Reading an antibody interface with a ubiquitin family protein

An arginine stands out among the small and nonpolar residues that end the target, a ubiquitin family protein from Parabasalia. The binder, an antibody Fv, meets this tail and the sheet beside it. All structures and binding outcomes here come from prediction, and none has been measured.

Target sequence: MLIYVHTVSGRKHQLEVEPSITIAAIKEELLQREGISIEQQRLLFRGQNLTDNQTVETAHISAGEVLHMVLALRAG

Starting design: VH: QVHLVQSGAEVKEPGSSVTVSCKASGGFEGQILDSWVRQAPGQGLEWMGGIMPKYNFTTSAQRFQGRVTFTADESTTTVYMDLSSLRSDDTAVYYCARDELRVTYVGDGLTAEIRESWGQGTLVTVSS VL: EIVMTQSPATLSLSSGERATLSCRASRSVLSFLAWYQQKPGQAPRLLIYDGSKRNTGFSARFAGSGSGTEFTLTISSLQSEDSAIYYCQQNDLVDPWTFGQGTKVEIK

Structure prediction before any mutation:
């Protein structure tokens, strides 16, 4: 199924994935495309942080949906 | 440089609620996390939680879950912290702080810079 | 929750001396560690982020180092304007953020 990841830089990635893919594996694919370390990546879906052990299926991500990648650089 | 202006000091009764507002000179585009930090008199800093308005994402420290809420109004570029069931040990200065991530592509990679701003603080006094 | 422990509680030094402040995390925070400077009656200011990156507006006399559980802030030549309380903060996105209790730096 097709899903999308929008990065903080405005780049948009189309991913062909199986429902069983883990969030960790998605982050690894984004590392290959963007060069952003796994430790810096956070994936948000419908206002919630996705954890590495979730899958597209267990997170209830349907075809055509958008994940937002944000970076772990913060102060405050 | 973004400026954060907070609402004025408040005196509250135990068991009541307070809302502190934080108006920003810039909007919520990009990666922006607005955090709330409090400091009781003579004490250290305590992180309460925050909001990323663009992503409708909120987070809070476990000790405040159930009685703190963070909201944002995009049209007025204002974030709000609501704290309920007030007690005397909630007496503190409440700060809002903004973490803005600036991302720039250079021909061989991505660079990122953090811009950080603090509000002036809001004293909330809970009478005993 | 991750406990941040700072030492010493108070550091009293003469102008021109080297100040060394320690911050320990109860478990690894990788490089997600910031240092803040707070002067009386003022909001905190971000001094160091990402363990060692100095924020704009601070002198090169300030240096952050360390990773994992052990972090250090060094002020190479202490000046009167450096008198303040310094807080470390872990800020790993997926856990509640926590501050250390602070180290007060004062000039004799």
């Amino acid at each position: 199924m097709l899903i999308y990841v929008h990065t903080v830089s405005g780049r948009k990635h189309q991913l062909e994935v199986e429902p069983s893919i883990t969030i960790a594996a998605i982050k690894e694919e984004l590392l290959q495309r963007e060069g952003i370390s796994i430790e810096q990546q956070r994936l948000l879906f419908r206002g919630q942080n996705l954890t590495d052990n979730q899958t597209v299926e267990t997170a209830h991500i349907s075809a055509g949906e958008v994940l937002h990648m944000v970076l772990a650089l913060r102060a405050g | 440089q973004v400026h954060l202006v907070q609402s004025g000091a408040e005196v509250k009764e135990p068991g009541s609620s307070v809302t502190v507002s934080c108006k920003a000179s810039g909007g919520f585009e990009g990666q922006i996390l607005d955090s709330w930090v409090r400091q009781a008199p003579g004490q250290g800093l305590e992180w309460m939680g925050g909001i990323m308005p663009k992503y409708n994402f909120t987070t809070s420290a476990q000790r405040f879950q159930g009685r703190v809420t963070f909201t944002a109004d995009e049209s007025t570029t204002t974030v709000y912290m609501d704290l309920s069931s007030l007690r005397s040990d909630d007496t503190a200065v409440y700060y809002c702080a903004r973490d803005e991530l600036r991302v720039t592509y250079v021909g061989d990679g991505l660079t990122a810079e953090i811009r950080e701003s603090w509000g002036q603080g809001t004293l909330v006094t809970v009478s005993s | 929750e991750i406990v941040m422990t700072q030492s010493p509680a108070t550091l009293s030094l003469s102008s021109g001396e080297r100040a060394t402040l320690s911050c320990r995390a109860s478990r690894s925070v990788l490089s997600f560690l910031a240092w803040y400077q707070q002067k009386p009656g003022q909001a905190p200011r971000l001094l160091i982020y990402d363990g060692s990156k100095r924020n704009t507006g601070f002198s090169a006399r300030f240096a952050g180092s360390g990773s994992g559980t052990e972090f250090t802030l060094t002020i190479s030549s202490l000046q009167s304007e450096d008198s303040a309380i310094y807080y470390c903060q872990q800020n790993d996105l997926v856990d509640p953020w926590t501050f250390g209790q602070g180290t007060k730096v004062e000039i004799k």

Numbering runs sequentially along each chain. Antibody residues are labelled heavy or light, and all others belong to the target. Each design is compared with the working design, initially the starting one.

Q: Indicate whether light Leu93 to Phe with light Val94 to Ile raises, lowers, or preserves predicted binding.

A: Preserves it, and neither substitution is kept. In CDR-L3, leucine rests against target Arg42, while phenylalanine also reaches Leu44, Asn49 and Leu73. Light 94 only grazes the target either way, and light Leu30 loses its packing against Glu39. The ring's wider reach brings no evident net benefit.

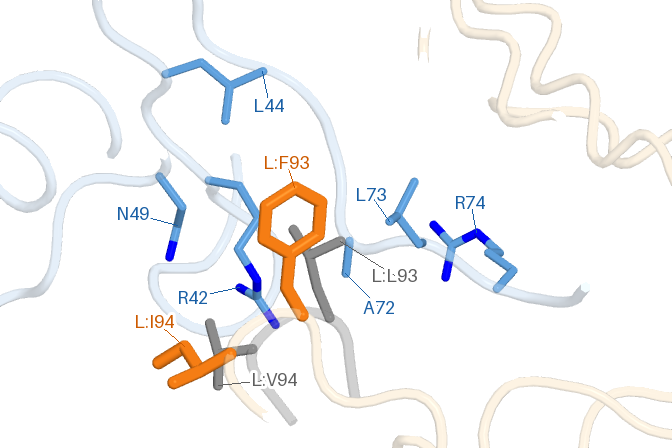
Light Leu93 to Phe and Val94 to Ile near target Arg42, Leu44 and Asn49, with old side chains gray, new ones orange and target residues blue. The close-ups each come from a single predicted structure, whose polar contacts are dashed; the discussion ignores those that don't recur across predictions.

Q: Could heavy Tyr55 to Arg with light Gln89 to Thr weaken the interaction?

A: Yes, it is predicted to weaken it greatly, and the pair is dropped. The CDR-H2 tyrosine covers target Leu44, His68 and Val70, and the CDR-L3 glutamine hydrogen bonds to the Gly76 backbone. The variant cannot be placed reliably, so its contacts are unknown. A charge may suit that largely nonpolar patch poorly, but either substitution could be responsible.

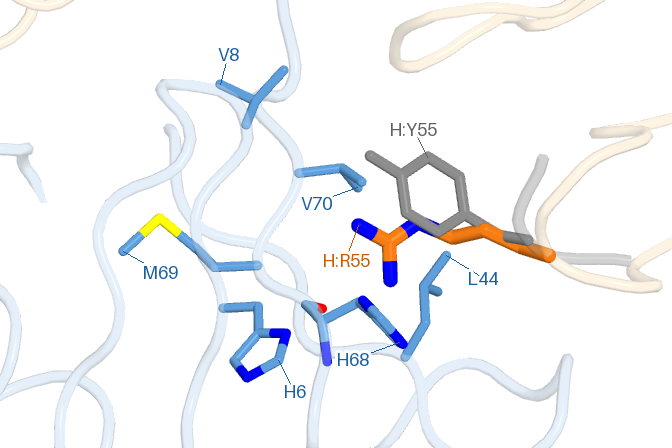
Heavy Tyr55 to Arg, laid onto the earlier design's pose, near target Leu44, His68 and Val70.

Q: Tag the design carrying light Asn91 to Val and light Val94 to Asp: better, worse or tie.

A: Better, by prediction, and it becomes the working design. At light 91, a hydrogen bond to the target Arg74 backbone gives way to packing against Arg74 and Ala75. At light 94, a glancing contact becomes a hydrogen bond to Asn49. Both plausibly help CDR-L3 fit, but their effects cannot be separated.

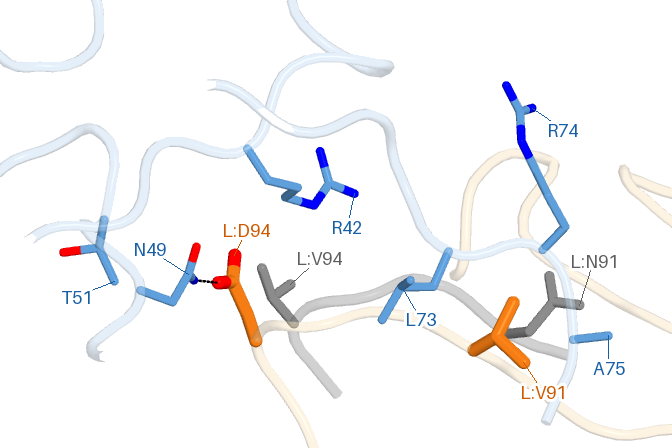
Light Asn91 to Val and Val94 to Asp near target Asn49, Arg74 and Ala75.

Q: Does heavy Leu101 to Phe with light Phe32 to Tyr raise, lower, or preserve modelled binding?

A: Lowers it, so neither is kept. The CDR-H3 residue shifts from target Leu71 to Leu73 while still touching Arg74. In CDR-L1, packing against Glu39, Arg42 and Ala72 is exchanged for a hydrogen bond to the Glu39 backbone. That bond may not repay the lost packing.

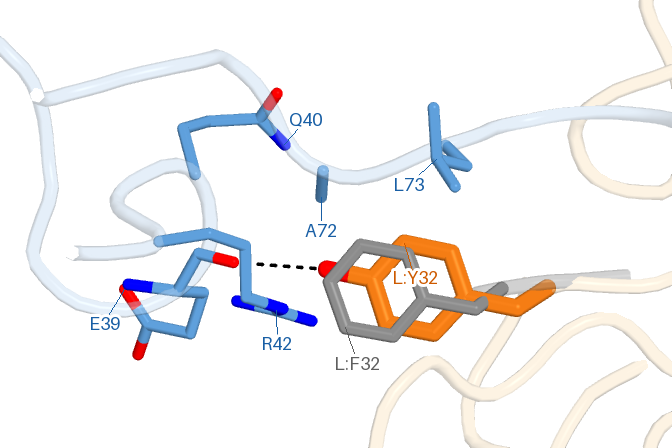
Light Phe32 to Tyr near target Glu39, Arg42 and Ala72.

Q: Could heavy Leu33 to Phe with heavy Ile114 to Glu weaken the interaction?

A: Unlikely; it is expected to strengthen it, and both are carried forward. In CDR-H1, phenylalanine lies against target Leu73, as leucine does. In CDR-H3, glutamate keeps isoleucine's contact with Arg74 and adds a salt bridge, and heavy Asp99 now pairs with that arginine too. Complementary charge, the larger ring or both may account for the gain.

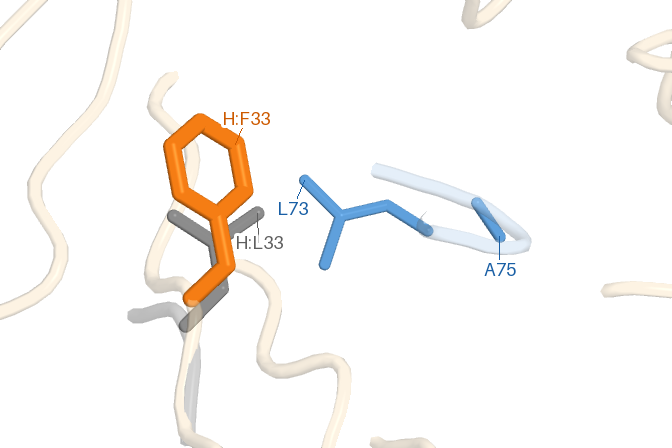
Heavy Leu33 to Phe near target Leu73 and Ala75.

Q: Tag heavy Arg115 to Tyr with light Leu30 to Gly: better, worse or tie.

A: A predicted tie, so the working design stands. Heavy 115 in CDR-H3 loses its backbone hydrogen bond to target Arg74, and light 30 in CDR-L1 stops brushing Glu39. Heavy Asp99 also loses its salt bridge, perhaps offset by a new one between light Asp94 and Arg42.

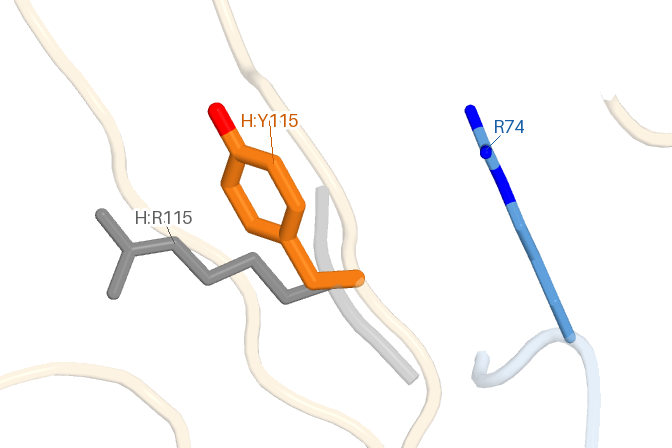
Heavy Arg115 to Tyr near target Arg74.

Q: Indicate whether heavy Thr58 to Arg with light Trp97 to Met raises, lowers, or preserves predicted binding.

A: Raises it, and both join the working design. Heavy 58 in CDR-H2 gives up a faint contact with target Gly47. In CDR-L3, tryptophan touches Leu73, Ala75 and Gly76, whereas methionine touches only Gly76. Meanwhile heavy Phe33 and light Gln89 settle against Gly76, and heavy Trp47 hydrogen bonds to its backbone. The slimmer methionine may let the tail seat better, though it is not tested alone.

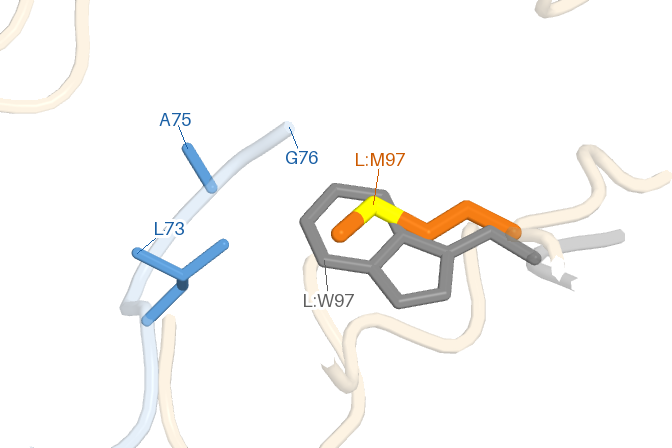
Light Trp97 to Met near target Leu73, Ala75 and Gly76.

Q: Could heavy Met52 to Tyr with light Met97 to Leu weaken the interaction?

A: Yes, weaker binding is predicted, and both methionines stay. The CDR-H2 tyrosine adds target Leu44 to the existing Val70 contact, and leucine still meets Gly76. However, heavy Phe33 leaves Gly76, heavy Tyr105 loses its hydrogen bond to Glu34, and light Leu93 no longer rests on Arg42. Less flexible side chains may disturb the wider fit.

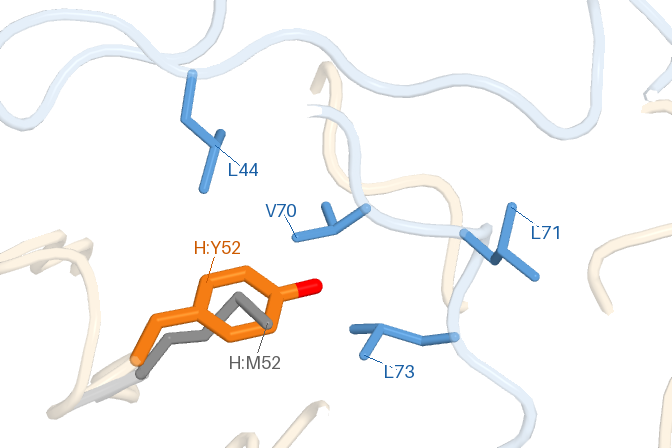
Heavy Met52 to Tyr near target Leu44 and Val70.

Q: Tag heavy Phe57 to Leu with heavy Leu110 to Thr: better, worse or tie.

A: A tie, as computed, and neither is adopted. In CDR-H2, leucine covers target Leu44 and Gly47 just as phenylalanine does, suggesting that the ring is optional. Heavy 110 in CDR-H3 loses its hold on Ile36 at little apparent cost.

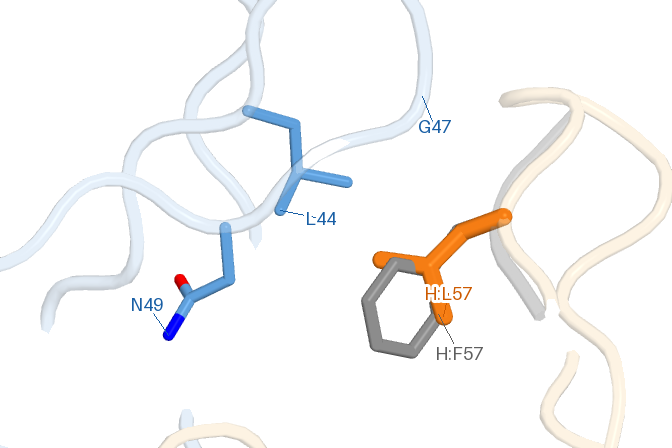
Heavy Phe57 to Leu near target Leu44, Gly47 and Asn49.

Q: Does heavy Asp99 to Gly with light Leu93 to Pro raise, lower, or preserve modelled binding?

A: Lowers it, and the pair is set aside. Glycine removes a CDR-H3 salt bridge to target Arg74. Proline only skims Arg42 and Ala72, where leucine sits against Arg42 and Leu73. Packing around Gly76 also thins. Both substitutions change backbone flexibility, so loop shape may suffer too.

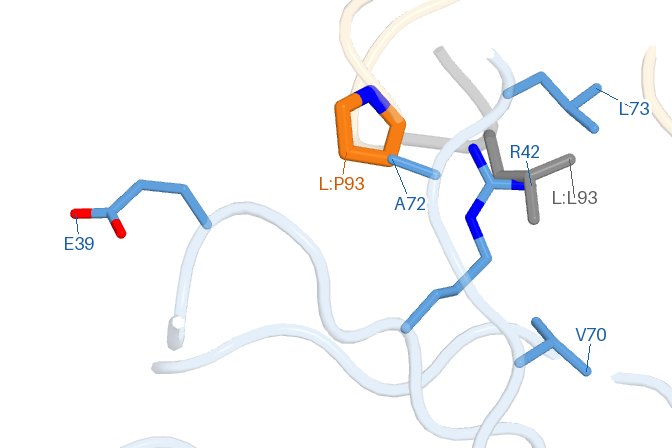
Light Leu93 to Pro near target Arg42, Ala72 and Leu73.

Q: Could heavy Glu114 to Asp with heavy Arg115 to Ser weaken the interaction?

A: Unlikely; it is expected to stay similar, and the working design is unchanged. The shorter acid still touches target Arg74 but loses the salt bridge, while heavy 115 goes from a marginal contact to a backbone hydrogen bond with that arginine. This particular salt bridge therefore seems replaceable.

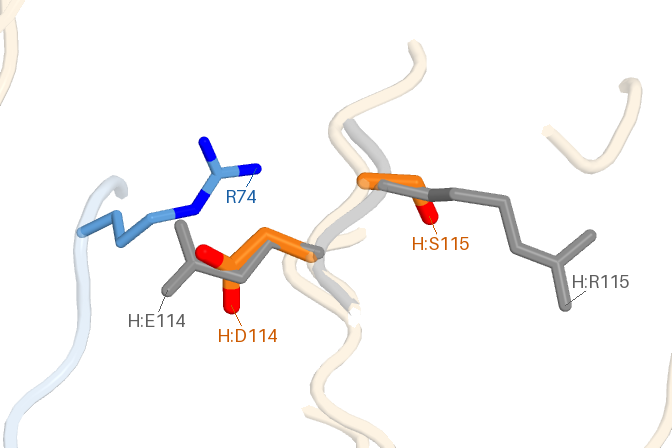
Heavy Glu114 to Asp and Arg115 to Ser near target Arg74.

Q: Tag heavy Gln31 to Val with light Asp94 to Lys: better, worse or tie.

A: Far worse, by prediction, and both are discarded. The CDR-H1 glutamine lies against target Val70 and Leu71 and hydrogen bonds to the Leu71 backbone, whereas the short, nonpolar valine makes no lasting contact. Lysine forfeits aspartate's bond to Asn49 and puts positive charge near Arg42. Either change could explain the decline.

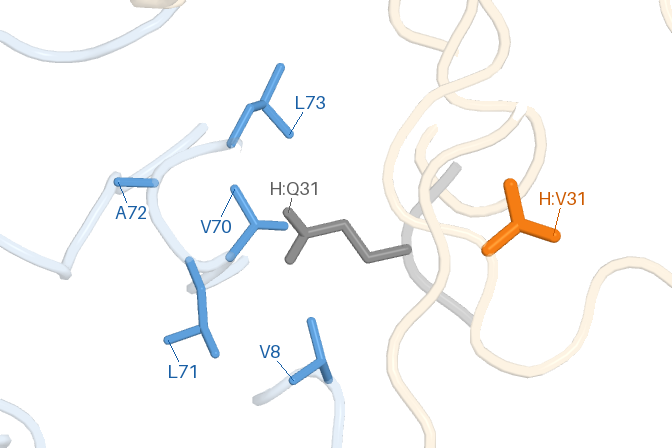
Heavy Gln31 to Val near target Val8, Val70 and Leu71.

Q: Indicate whether heavy Asn56 to Gly with heavy Asp99 to Thr raises, lowers, or preserves predicted binding.

A: Lowers it, so neither is retained. Heavy 56 in CDR-H2 only brushes target Gly47 in both forms. Threonine trades the Arg74 salt bridge for a hydrogen bond to the Ala75 backbone. Light Asp50 pairs with Arg74 instead, but packing around Gly76 thins again, hinting that heavy Asp99 helps position the tail beyond supplying charge.

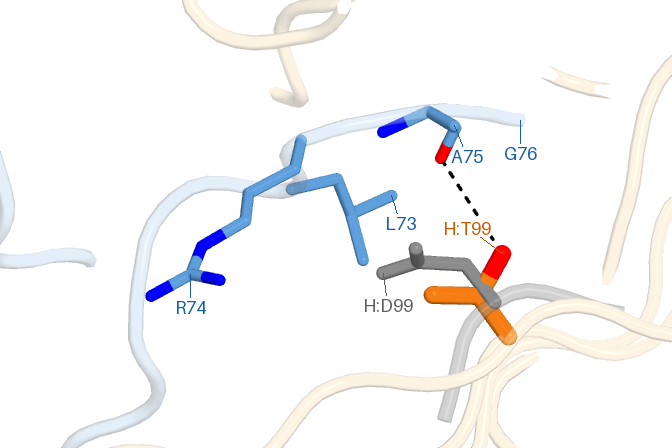
Heavy Asp99 to Thr near target Arg74, Ala75 and Gly76.

Q: Could heavy Ser35 to Tyr with heavy Leu110 to Ser weaken the interaction?

A: Unlikely; computed binding stays similar, and the working design holds. In CDR-H1, tyrosine lacks serine's hydrogen bond to the target Gly76 backbone but lies against Ala75 as well as Gly76, which may compensate. Heavy 110 again releases Ile36 without an evident penalty.

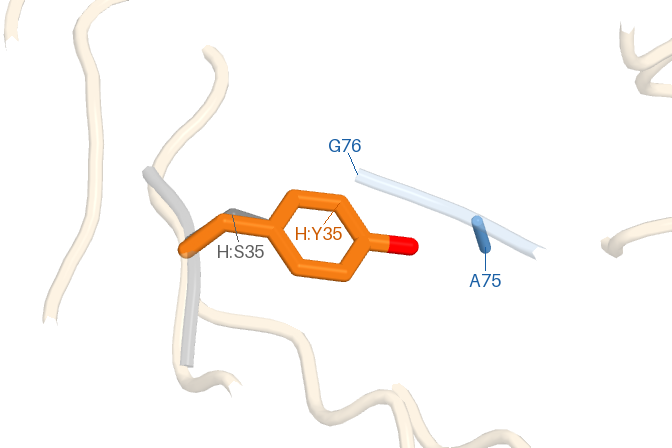
Heavy Ser35 to Tyr near target Ala75 and Gly76.

Q: Tag heavy Phe33 to Thr with heavy Arg115 to Asn: better, worse or tie.

A: Worse, as modelled, and the pair is dropped. Threonine keeps the contact with target Leu73 but not Gly76, and heavy Ser35 loses its hydrogen bond there. Heavy 115 grazes Arg74 either way and tolerates other substitutions, so losing the ring is the likelier cause.

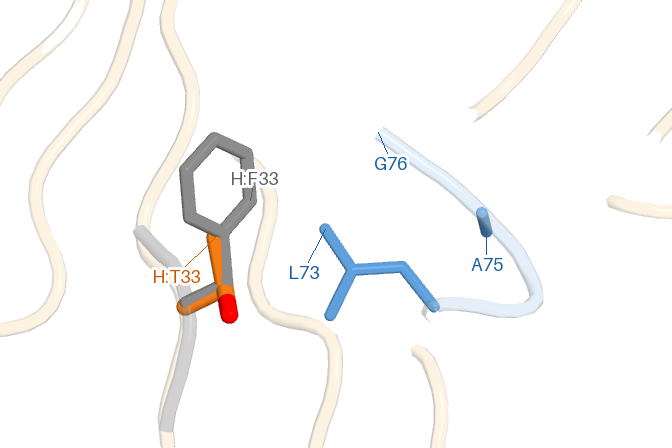
Heavy Phe33 to Thr near target Leu73, Ala75 and Gly76.

The best design overall carries heavy Leu33 to Phe, Thr58 to Arg and Ile114 to Glu, with light Asn91 to Val, Val94 to Asp and Trp97 to Met. It is predicted to bind far better than the start, with a confidently modelled interface.

Final design: VH: QVHLVQSGAEVKEPGSSVTVSCKASGGFEGQIFDSWVRQAPGQGLEWMGGIMPKYNFRTSAQRFQGRVTFTADESTTTVYMDLSSLRSDDTAVYYCARDELRVTYVGDGLTAEERESWGQGTLVTVSS VL: EIVMTQSPATLSLSSGERATLSCRASRSVLSFLAWYQQKPGQAPRLLIYDGSKRNTGFSARFAGSGSGTEFTLTISSLQSEDSAIYYCQQVDLDDPMTFGQGTKVEIK

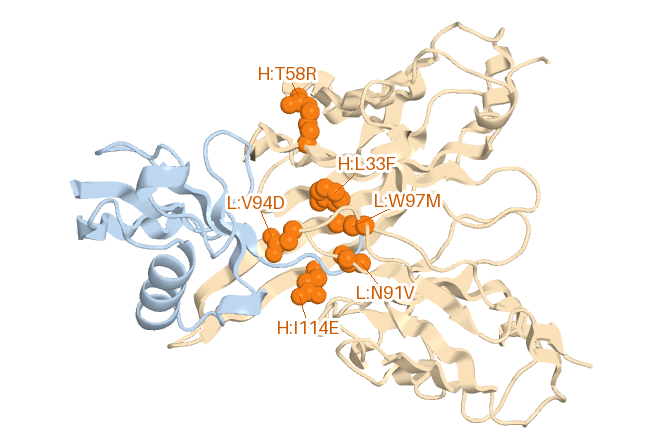
The whole final complex, with the target pale blue, the binder pale orange and side chains that differ from the start as orange spheres.

The predictions favor a snug pocket for the target's tail, Leu73 to Gly76, lined by an aromatic at heavy 33, a small nonpolar residue at light 91 and a flexible methionine at light 97. Target Arg74 is best met by aspartate at heavy 99, with either acid at heavy 114. On the sheet, they favor heavy Gln31 bonding to the Leu71 backbone, heavy Met52 and Tyr55 and a nonpolar heavy 57 over the Leu44 and Val70 patch, leucine or phenylalanine at light 93 against Arg42, and light Asp94 beside Asn49.

Because the substitutions come in pairs, these individual preferences remain inferences. The predictions weigh most against the pairs that put positive charge at heavy 55 or light 94 while removing a glutamine that bonds to the target backbone. They also discourage removing the acid at heavy 99, shrinking heavy 33 to threonine, and assuming that a larger ring at heavy 52 or 101 will improve the fit.